Fitting an antibody Fv to a Pasteurellaceae Cro/Cl family regulator

An arginine in a loop was the most distinctive residue of this site, offering both a positive charge and a long side chain to pack against. It belonged to the target, a Cro/Cl family transcriptional regulator from Pasteurellaceae (possibly just one domain of it). Every structure and every effect on binding here was predicted by computer, not measured.

Target sequence: MTPIEKAIQAVGSQAKLAKALGKKSQFIYRMKKKDGKIATQDISPDKWAEVTGLRKAELFPDYQD

Starting Fv: VH: QVQLQQSGDDLVKPGASVKLSCKASGYTFTDFTMDWIKQRPGQGLEWIGRIIISLNLEYYNEIFKGKATLTVDISSSTAYIQLSSLSSEDSAVYFCARRDSRLRAMDYWGQGTSVTVSS VL: DIQMTQSPASLSASVGETVTITCRTSGDVGLDLAWYQQKQGKSPQLLVYNANNLADGVPSRFSGSGSVTQYTLKISSLQPEDFGNYYCQHSVGVHITFGGGTKVEIK

The predicted pose of the binder on its target:
Amino acid sequence: MTPIEKAIQAVGSQAKLAKALGKKSQFIYRMKKKDGKIATQDISPDKWAEVTGLRKAELFPDYQD
Amino acid sequence: QVQLQQSGDDLVKPGASVKLSCKASGYTFTDFTMDWIKQRPGQGLEWIGRIIISLNLEYYNEIFKGKATLTVDISSSTAYIQLSSLSSEDSAVYFCARRDSRLRAMDYWGQGTSVTVSS
Amino acid sequence: DIQMTQSPASLSASVGETVTITCRTSGDVGLDLAWYQQKQGKSPQLLVYNANNLADGVPSRFSGSGSVTQYTLKISSLQPEDFGNYYCQHSVGVHITFGGGTKVEIK
């Protein structure tokens, strides 16, 4: 599973994840369609981890800790 | 000093609803999540759900959907749980607990509120 | 969902003994495992977080260990105040589960 797919599964749906992040569903869809990686420019890694309950290592496997 | 002060014990009739409170002090309320836990007499701990306070976002254990509703009042630093359609199976102690995202665990717990559903 | 099997359900031990409580998970929970102590009539208190870190104020006779699917809480040199119930808890994702608990009785 890609990082964005893990985030969707953890929250329960794409729509709920988008709402929790204050974004439209297309925001999530674009990440799924592109490469499944989670961008951190608009929404911080801490907020992604808080909303999903996942560790940052699960969400951002390419980042150094 | 972190403190979670829960409302007093309740005796309620079947079919009624009850709303329990958990007042937080000694920390920034919106920086943490609040979890709720049920414990029936002589039984273990059962997670009800959590509310991410800064986002007003709730997650529920599936078995408590429709039974429990979690809310907060940020201005009074108080979390609430409402339990609906009460039956004898809802007689339990209900705890609120603060979850620290760095620990990924509940580091402070309220004293618990006992709800007794009379026959 | 990740299932939690805690064992034993109860144990009796003498003051000064070492006891071990085990928590097994149906899936890999990594470091996302905590242990709580609940004395009779009281709220649970955090003992261990991230599988092996002691919470503040917890005596060093408590230790957590384990990884992947098997986790252990060890109480060395059991004291009378250690009587009570112990619970493991995973925290993978937003939905968490407690183990069934272990009652520790001092004889």
């Amino acid at each position: 599973m890609t990082p964005i797919e893990k985030a969707i599964q953890a929250v329960g749906s794409q729509a709920k994840l988008a709402k929790a992040l204050g974004k439209k569903s297309q925001f999530i869809y674009r990440m799924k369609k592109k490469d499944g990686k989670i961008a951190t420019q608009d929404i911080s890694p801490d907020k992604w981890a808080e909303v999903t309950g996942l560790r940052k290592a699960e969400l951002f496997p390419d980042y150094q800790d | 000093q972190v403190q979670l002060q829960q409302s007093g014990d309740d005796l309620v009739k079947p079919g009624a609803s009850v709303k329990l409170s958990c007042k937080a002090s000694g920390y920034t309320f919106t920086d943490f999540t609040m979890d709720w836990i049920k414990q029936r007499p002589g039984q273990g701990l059962e997670w009800i759900g959590r509310i991410i306070i800064s986002l007003n976002l709730e997650y529920y254990n599936e078995i408590f959907k429709g039974k429990a509703t979690l809310t907060v009042d940020i201005s009074s630093s108080t979390a609430y749980i409402q339990l609906s359609s009460l039956s004898s199976e809802d007689s339990a102690v209900y705890f609120c607990a603060r979850r620290d995202s760095r620990l990924r665990a509940m580091d402070y717990w309220g004293q618990g509120t006992s709800v007794t559903v009379s026959s | 969902d990740i299932q939690m099997t805690q064992s034993p359900a109860s144990l009796s031990a003498s003051v000064g003994e070492t006891v071990t409580i085990t928590c097994r998970t149906s899936g890999d929970v990594g470091l996302d495992l905590a242990w709580y102590q609940q004395k009779q009539g009281k709220s649970p208190q955090l003992l261990v977080y991230n599988a092996n870190n002691l919470a503040d104020g917890v005596p060093s006779r408590f230790s957590g260990s384990g990884s992947v699917t098997q986790y252990t809480l060890k109480i060395s040199s059991l004291q009378p105040e250690d009587f009570g119930n112990y619970y493991c808890q995973h925290s993978v994702g937003v939905h968490i589960t407690f183990g069934g608990g272990t009652k520790v009785e001092i004889k």

Numbering runs sequentially along each chain, without an antibody scheme. Initially, heavy-chain CDR-H2 lay against the target's helices, while CDR-H3 and the light chain gathered around the target's Gly53 and Arg55. Each mutant was built on, and compared with, the best design so far, called the incumbent.

1. The first mutant changed heavy-chain tyrosine 59 to phenylalanine and light-chain aspartate 32 to methionine. The tyrosine had packed against target Val11 and Lys16 and hydrogen-bonded to the Val51 backbone, while the aspartate formed a salt bridge with target Arg55. The mutant ranked far lower and could not be placed reliably. Both replacements removed polar groups, so either could have been responsible.

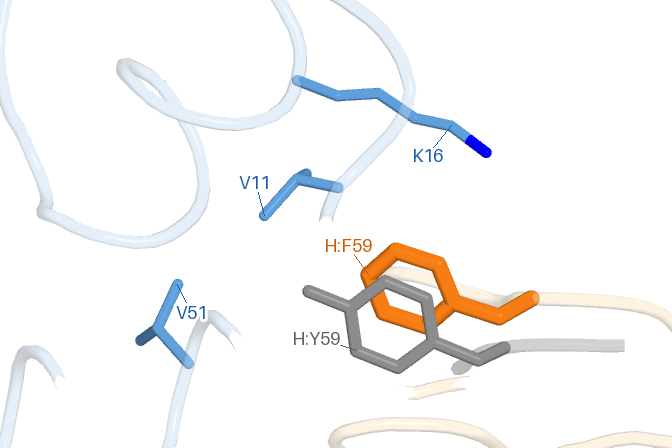
Heavy-chain tyrosine 59 to phenylalanine near target Val11, Lys16 and Val51, with the old side chain gray, the new one orange and target residues blue. Throughout, dashed lines are the polar contacts of just the one model drawn; the text goes by what most predictions agree on, which may be fewer bonds.

2. Heavy-chain leucine 57 to tryptophan came with heavy-chain arginine 104 to glutamine. The leucine had rested on target Ala20. The arginine had hydrogen-bonded to the target's Gly53 backbone and lain against Arg55, despite their like charges. Predicted affinity was much lower, and the binding geometry was uncertain. Excess bulk at 57 or lost packing at 104 might explain it.

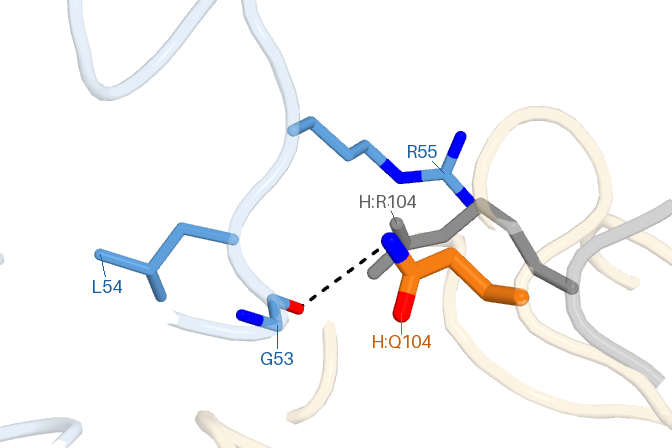
Heavy-chain arginine 104 to glutamine, with target Gly53, Leu54 and Arg55.

3. This mutant paired heavy-chain arginine 104 to histidine, at the contact with target Gly53 and Arg55, with light-chain serine 91 to threonine, where the serine only grazed Gly53. It scored about level with the incumbent and was not kept. The histidine packed on target Leu54 and Arg55 without the hydrogen bond, and the threonine remained peripheral. Relief from repulsion may have offset the lost bond, although like charges also drew closer elsewhere.

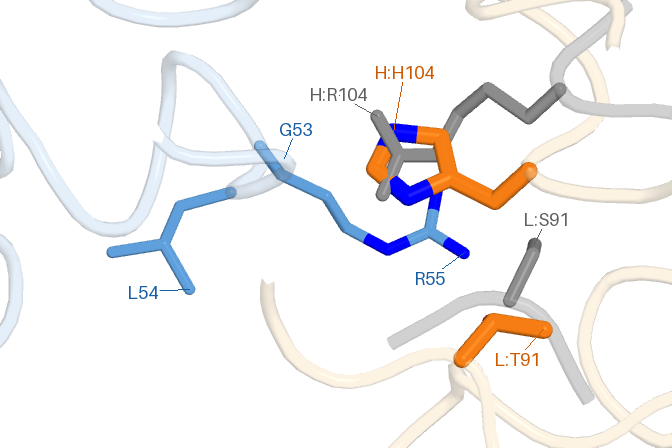
Heavy-chain arginine 104 to histidine and light-chain serine 91 to threonine, with target Gly53, Leu54 and Arg55.

4. Heavy-chain arginine 104 to threonine was tried alone, again beside target Gly53 and Arg55. The mutant was predicted to bind far worse, with no dependable placement. Histidine had managed without the charge or the hydrogen bond, so threonine more probably lacked the reach and flat surface to cover Arg55.

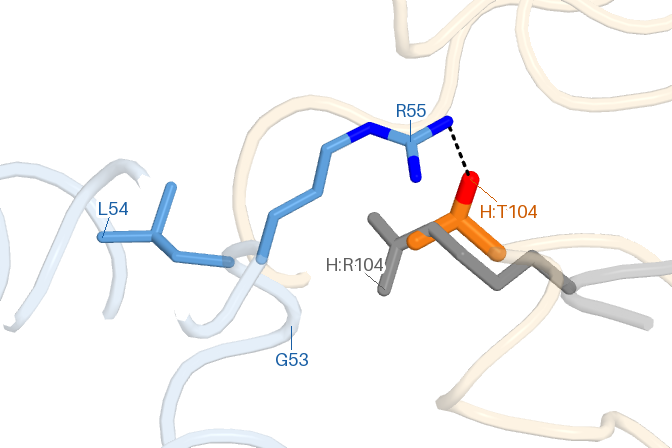
Heavy-chain arginine 104 to threonine, with target Gly53, Leu54 and Arg55.

5. Next came heavy-chain leucine 57 to glutamine and glutamate 58 to asparagine. The leucine had contacted target Ala20, and the glutamate had brushed target Lys16. The pair scored far below the incumbent and left the complex poorly defined. A polar amide may have suited the alanine's methyl group badly, but the replacements were not separated.

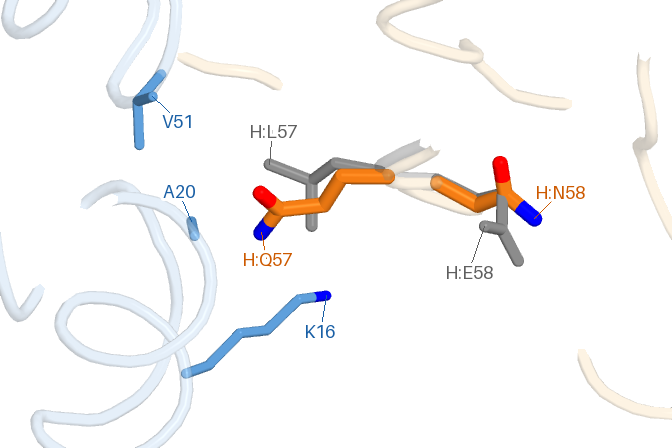
Heavy-chain leucine 57 to glutamine and glutamate 58 to asparagine, laid onto the earlier design's pose, with target Lys16, Ala20 and Val51.

6. Heavy-chain tyrosine 59 to glutamate replaced the ring contacting target Val11, Lys16 and Val51, while light-chain leucine 31 to tryptophan enlarged a residue at the fringe of target Arg55. A much weaker binder was expected, and no trustworthy arrangement emerged. A carboxylate beside valines or a crowded tryptophan could each have been costly.

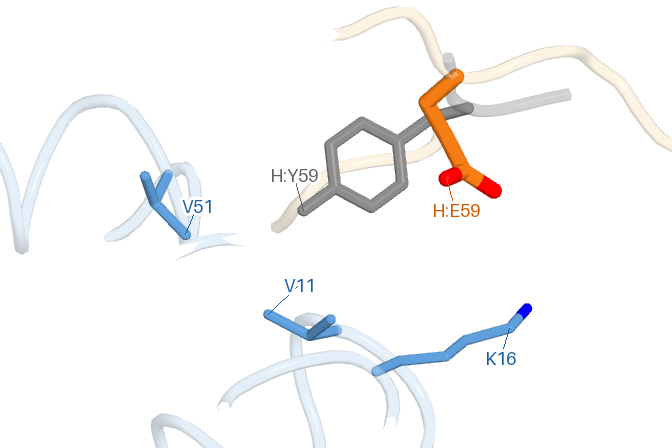
Heavy-chain tyrosine 59 to glutamate, with target Val11, Lys16 and Val51.

7. Heavy-chain leucine 57 to methionine and tyrosine 59 to histidine altered the contacts with target Ala20 and with Val11, Lys16 and Val51, respectively. This mutant ranked much lower, its position on the target unresolved. Perhaps the shorter ring and more flexible methionine fitted the helices less snugly.

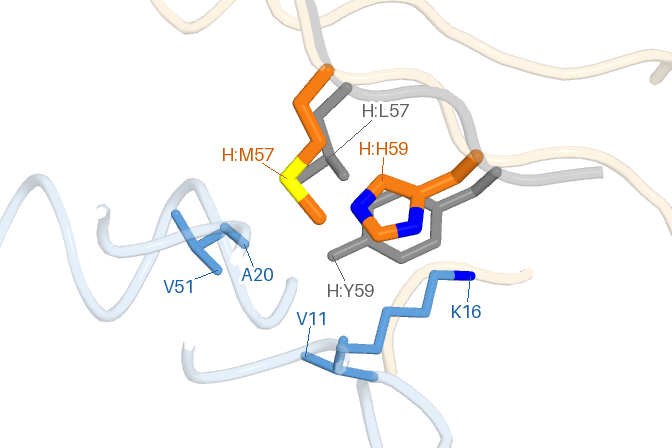
Heavy-chain tyrosine 59 to histidine and leucine 57 to methionine, with target Val11, Lys16, Ala20 and Val51.

8. Within CDR-H3, heavy-chain serine 101 to lysine accompanied arginine 104 to histidine. The serine had no lasting contact, while the arginine met target Gly53 and Arg55. Predicted affinity was higher, and this became the incumbent. Lys101 formed a salt bridge with target Glu50, and His104 packed on Arg55 without the former repulsion. Light-chain Leu31 also settled against Arg55, though light-chain Gly93 lost its backbone hydrogen bond to target Gly53. Mutant 3 hinted that the lysine mattered more, but it was never tested alone.

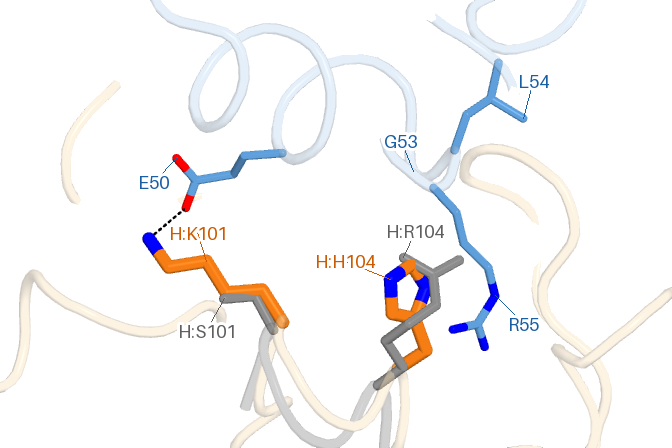
Heavy-chain arginine 104 to histidine and serine 101 to lysine, with target Glu50, Gly53, Leu54 and Arg55.

9. Light-chain aspartate 32 to glutamate lengthened a side chain that was salt-bridged to target Arg55 and close to target Glu58. The mutant scored far below the incumbent and had no convincing binding mode. Charge was conserved, so geometry was the likely problem: an extra methylene could carry the carboxylate past the arginine or toward Glu58.

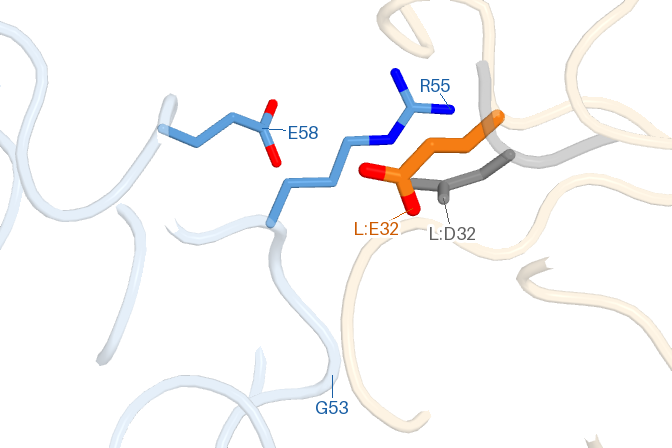
Light-chain aspartate 32 to glutamate, with target Gly53, Arg55 and Glu58.

10. Light-chain aspartate 32 to glutamate, at the Arg55 salt bridge, was repeated with light-chain glycine 93 to proline. The glycine had lightly touched target Ala10, Thr52, Gly53 and Leu54. Binding was predicted to be far worse, with no reliable fit. Proline restricts the backbone and lacks an amide hydrogen, but the glutamate alone could account for this outcome.

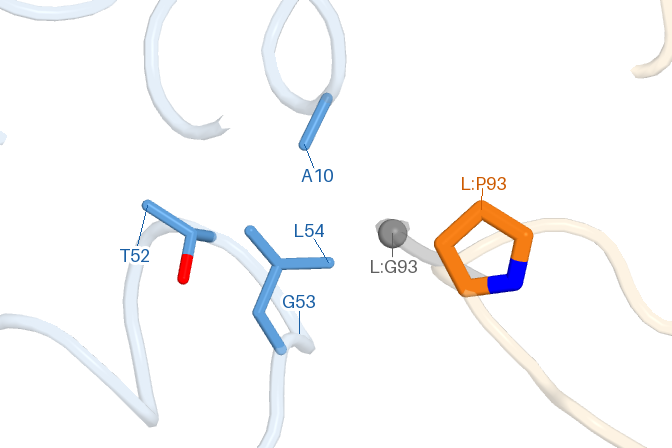
Light-chain glycine 93 to proline, with target Ala10, Thr52, Gly53 and Leu54.

11. Heavy-chain tyrosine 59 to histidine was combined with light-chain aspartate 32 to glutamine. The tyrosine had contacted target Lys16 and the Val51 backbone, and the aspartate had paired with target Arg55. The ranking was much lower and the pose doubtful. Glutamine, both longer and uncharged, plausibly suited Arg55 poorly, though the histidine may have contributed.

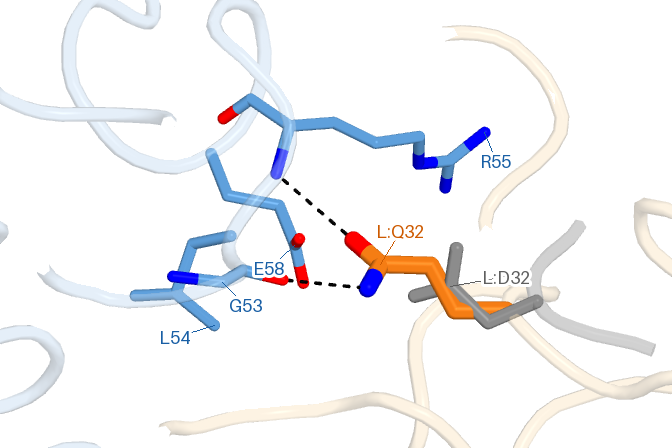
Light-chain aspartate 32 to glutamine, with target Gly53, Leu54, Arg55 and Glu58.

12. Heavy-chain glutamate 58 to threonine changed a residue that by now had no consistent contact with the target. Predicted affinity was essentially unchanged, and the incumbent stayed. The threonine made no lasting contact either, as might be expected of a position outside the interface.

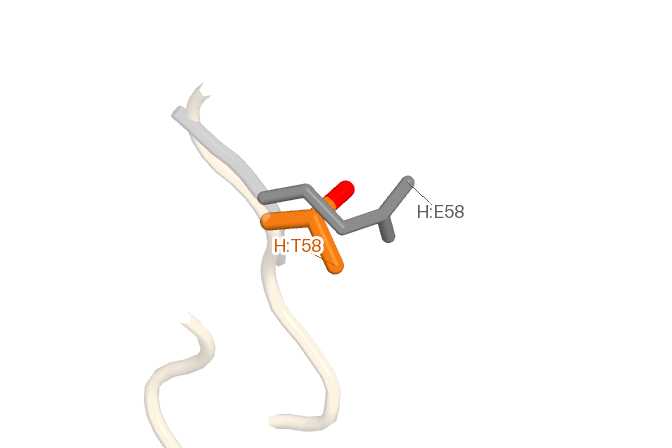
Heavy-chain glutamate 58 to threonine, with no target residue near enough to draw.

13. Light-chain valine 92 to histidine replaced a CDR-L3 residue that had not steadily engaged the target. This mutant was expected to be a stronger binder and was carried forward. His92 packed on target Leu54 and hydrogen-bonded to target Glu58. Light-chain Gly93 regained its backbone bond to Gly53, and light-chain Asp32 was no longer close to Glu58. The polar ring apparently suited a spot where a hydrophobic residue neighbored an acid.

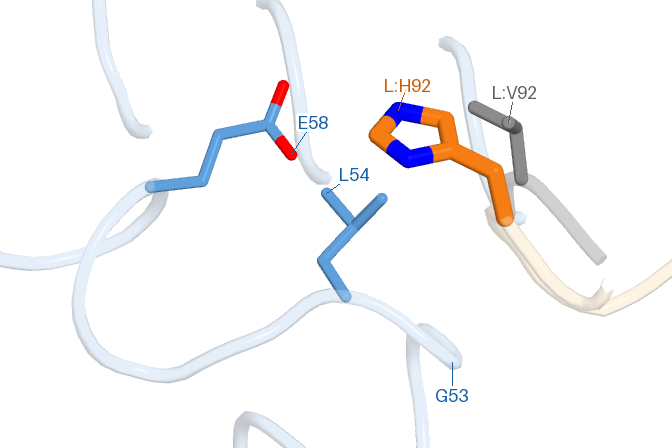
Light-chain valine 92 to histidine, with target Gly53, Leu54 and Glu58.

14. Heavy-chain isoleucine 52 to arginine and tyrosine 59 to tryptophan replaced residues that packed on target Glu50 and hydrogen-bonded to the target's Val51 backbone, respectively. The mutant ranked far lower. Arg52 made a salt bridge with Glu50 but approached the positive target Lys47, while Trp59 shifted to target Val11 and Lys16, bonding to the Val11 backbone. Heavy-chain Leu55 left Lys47, and light-chain Val94 left target Thr52. The larger side chains seemed to have displaced the existing fit.

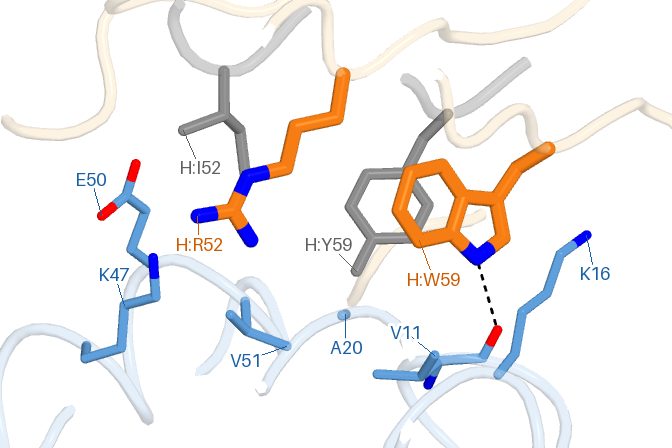
Heavy-chain tyrosine 59 to tryptophan and isoleucine 52 to arginine, with target Val11, Lys16, Ala20, Lys47, Glu50 and Val51.

15. Heavy-chain leucine 57 to phenylalanine, at target Ala20, was paired with tyrosine 59 to leucine, at the hydrogen bond to target Val51. Predicted affinity was far lower. Phe57 packed on target Lys19 and Ala20, but Leu59 scarcely reached Val51, and heavy-chain Lys101 lost its bridge to Glu50. The added packing probably could not repay those polar losses.

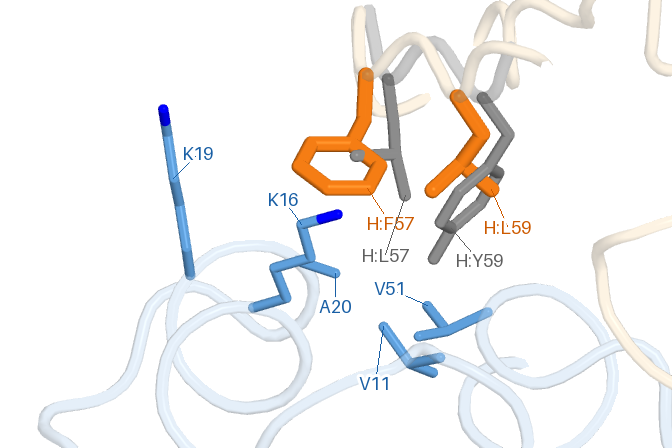
Heavy-chain leucine 57 to phenylalanine and tyrosine 59 to leucine, with target Val11, Lys16, Lys19, Ala20 and Val51.

16. This mutant combined heavy-chain glutamate 58 to isoleucine with light-chain leucine 31 to isoleucine. The glutamate had no regular contact, while the leucine packed on target Arg55 and hydrogen-bonded to it through its own backbone. The pair scored above the incumbent and took its place. Ile58 stayed out of the interface, and Ile31 kept the packing without the hydrogen bond. The contacts did not explain the gain.

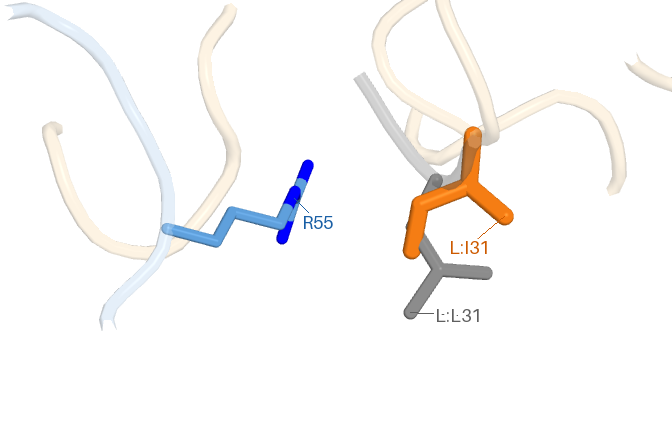
Light-chain leucine 31 to isoleucine, with target Arg55.

17. Heavy-chain serine 54 to arginine came with tyrosine 59 to serine. The original serine had skimmed target Glu50, and the tyrosine had bonded to the target's Val51 backbone. The mutant ranked about the same and was not adopted. Arg54 bridged to Glu50 while heavy-chain Lys101 let go. Ser59 made no steady contact, but light-chain Val94 gained packing on target Ala10 and Val11 and a backbone bond to Ala10. Those gains may have compensated, showing that the tyrosine was dispensable in this combination.

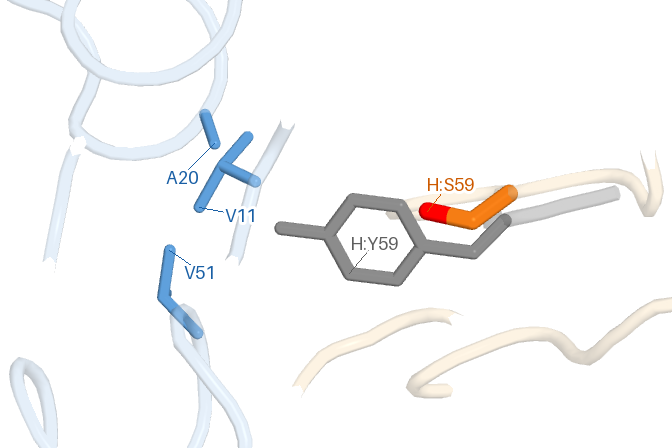
Heavy-chain tyrosine 59 to serine, with target Val11, Ala20 and Val51.

18. Light-chain isoleucine 31 to tryptophan and valine 94 to leucine enlarged residues resting on target Arg55 and Thr52, respectively. The mutant was predicted to bind much worse. Trp31 hardly contacted Arg55, Leu94 spread over target Val11 and Thr52, and heavy-chain Leu57 lost its packing on target Val51. Extra bulk may have shifted the fit, though neither replacement was isolated.

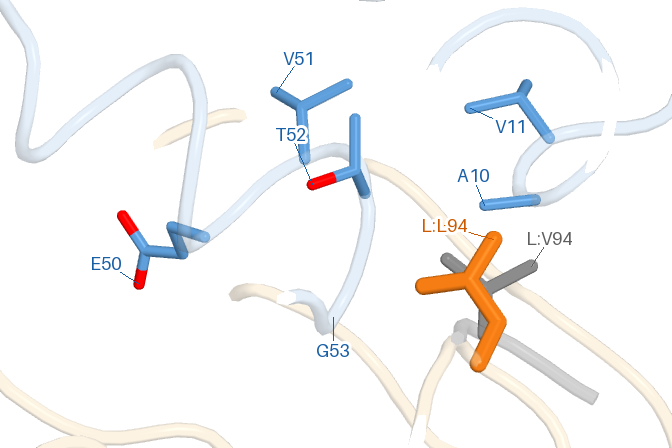
Light-chain valine 94 to leucine, with target Ala10, Val11, Glu50, Val51, Thr52 and Gly53.

The best design overall was mutant 16, carrying heavy-chain Ile58, Lys101 and His104 and light-chain Ile31 and His92. It ranked far higher than the start, with moderate confidence in its predicted interface.

Final Fv: VH: QVQLQQSGDDLVKPGASVKLSCKASGYTFTDFTMDWIKQRPGQGLEWIGRIIISLNLIYYNEIFKGKATLTVDISSSTAYIQLSSLSSEDSAVYFCARRDKRLHAMDYWGQGTSVTVSS VL: DIQMTQSPASLSASVGETVTITCRTSGDVGIDLAWYQQKQGKSPQLLVYNANNLADGVPSRFSGSGSVTQYTLKISSLQPEDFGNYYCQHSHGVHITFGGGTKVEIK

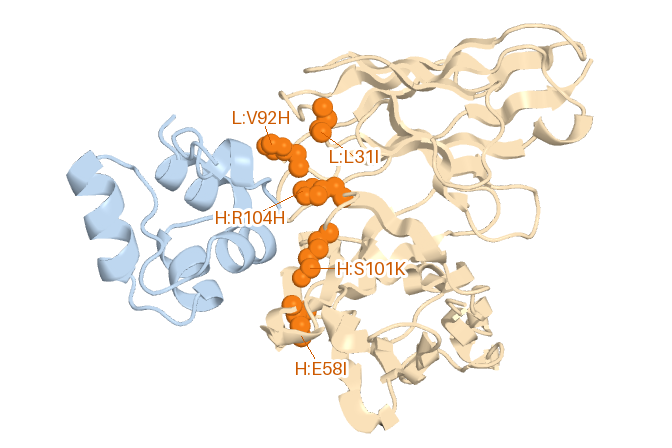
The whole final complex, with the target pale blue, the binder pale orange and side chains that differ from the start shown as orange spheres.

The predictions favored surrounding target Arg55 with a short acid at light-chain 32, a hydrogen-bonding asparagine at light-chain 50, a compact aliphatic residue at light-chain 31 and a histidine at heavy-chain 104. Beside it, they favored light-chain His92 against target Leu54, with light-chain Gly93 bonding to the Gly53 backbone and Val94 resting on Thr52. The His92 hydrogen bond to target Glu58 did not persist in the final model.

On the helices, the favored design gave target Glu50 a positive partner, heavy-chain Lys101, and placed heavy-chain Ile52, Leu55 and Leu57 against target Glu50, Lys47 and the Ala20 and Val51 patch, respectively. Tyrosine was the safest choice at heavy-chain 59, although serine was tolerated alongside heavy-chain Arg54.

The clearest replacements to avoid were glutamate at light-chain 32 and threonine at heavy-chain 104, each sharply disfavored on its own. Tryptophan substitutions and changes to heavy-chain Leu57 also fared badly in the predictions, but were only ever tested in pairs.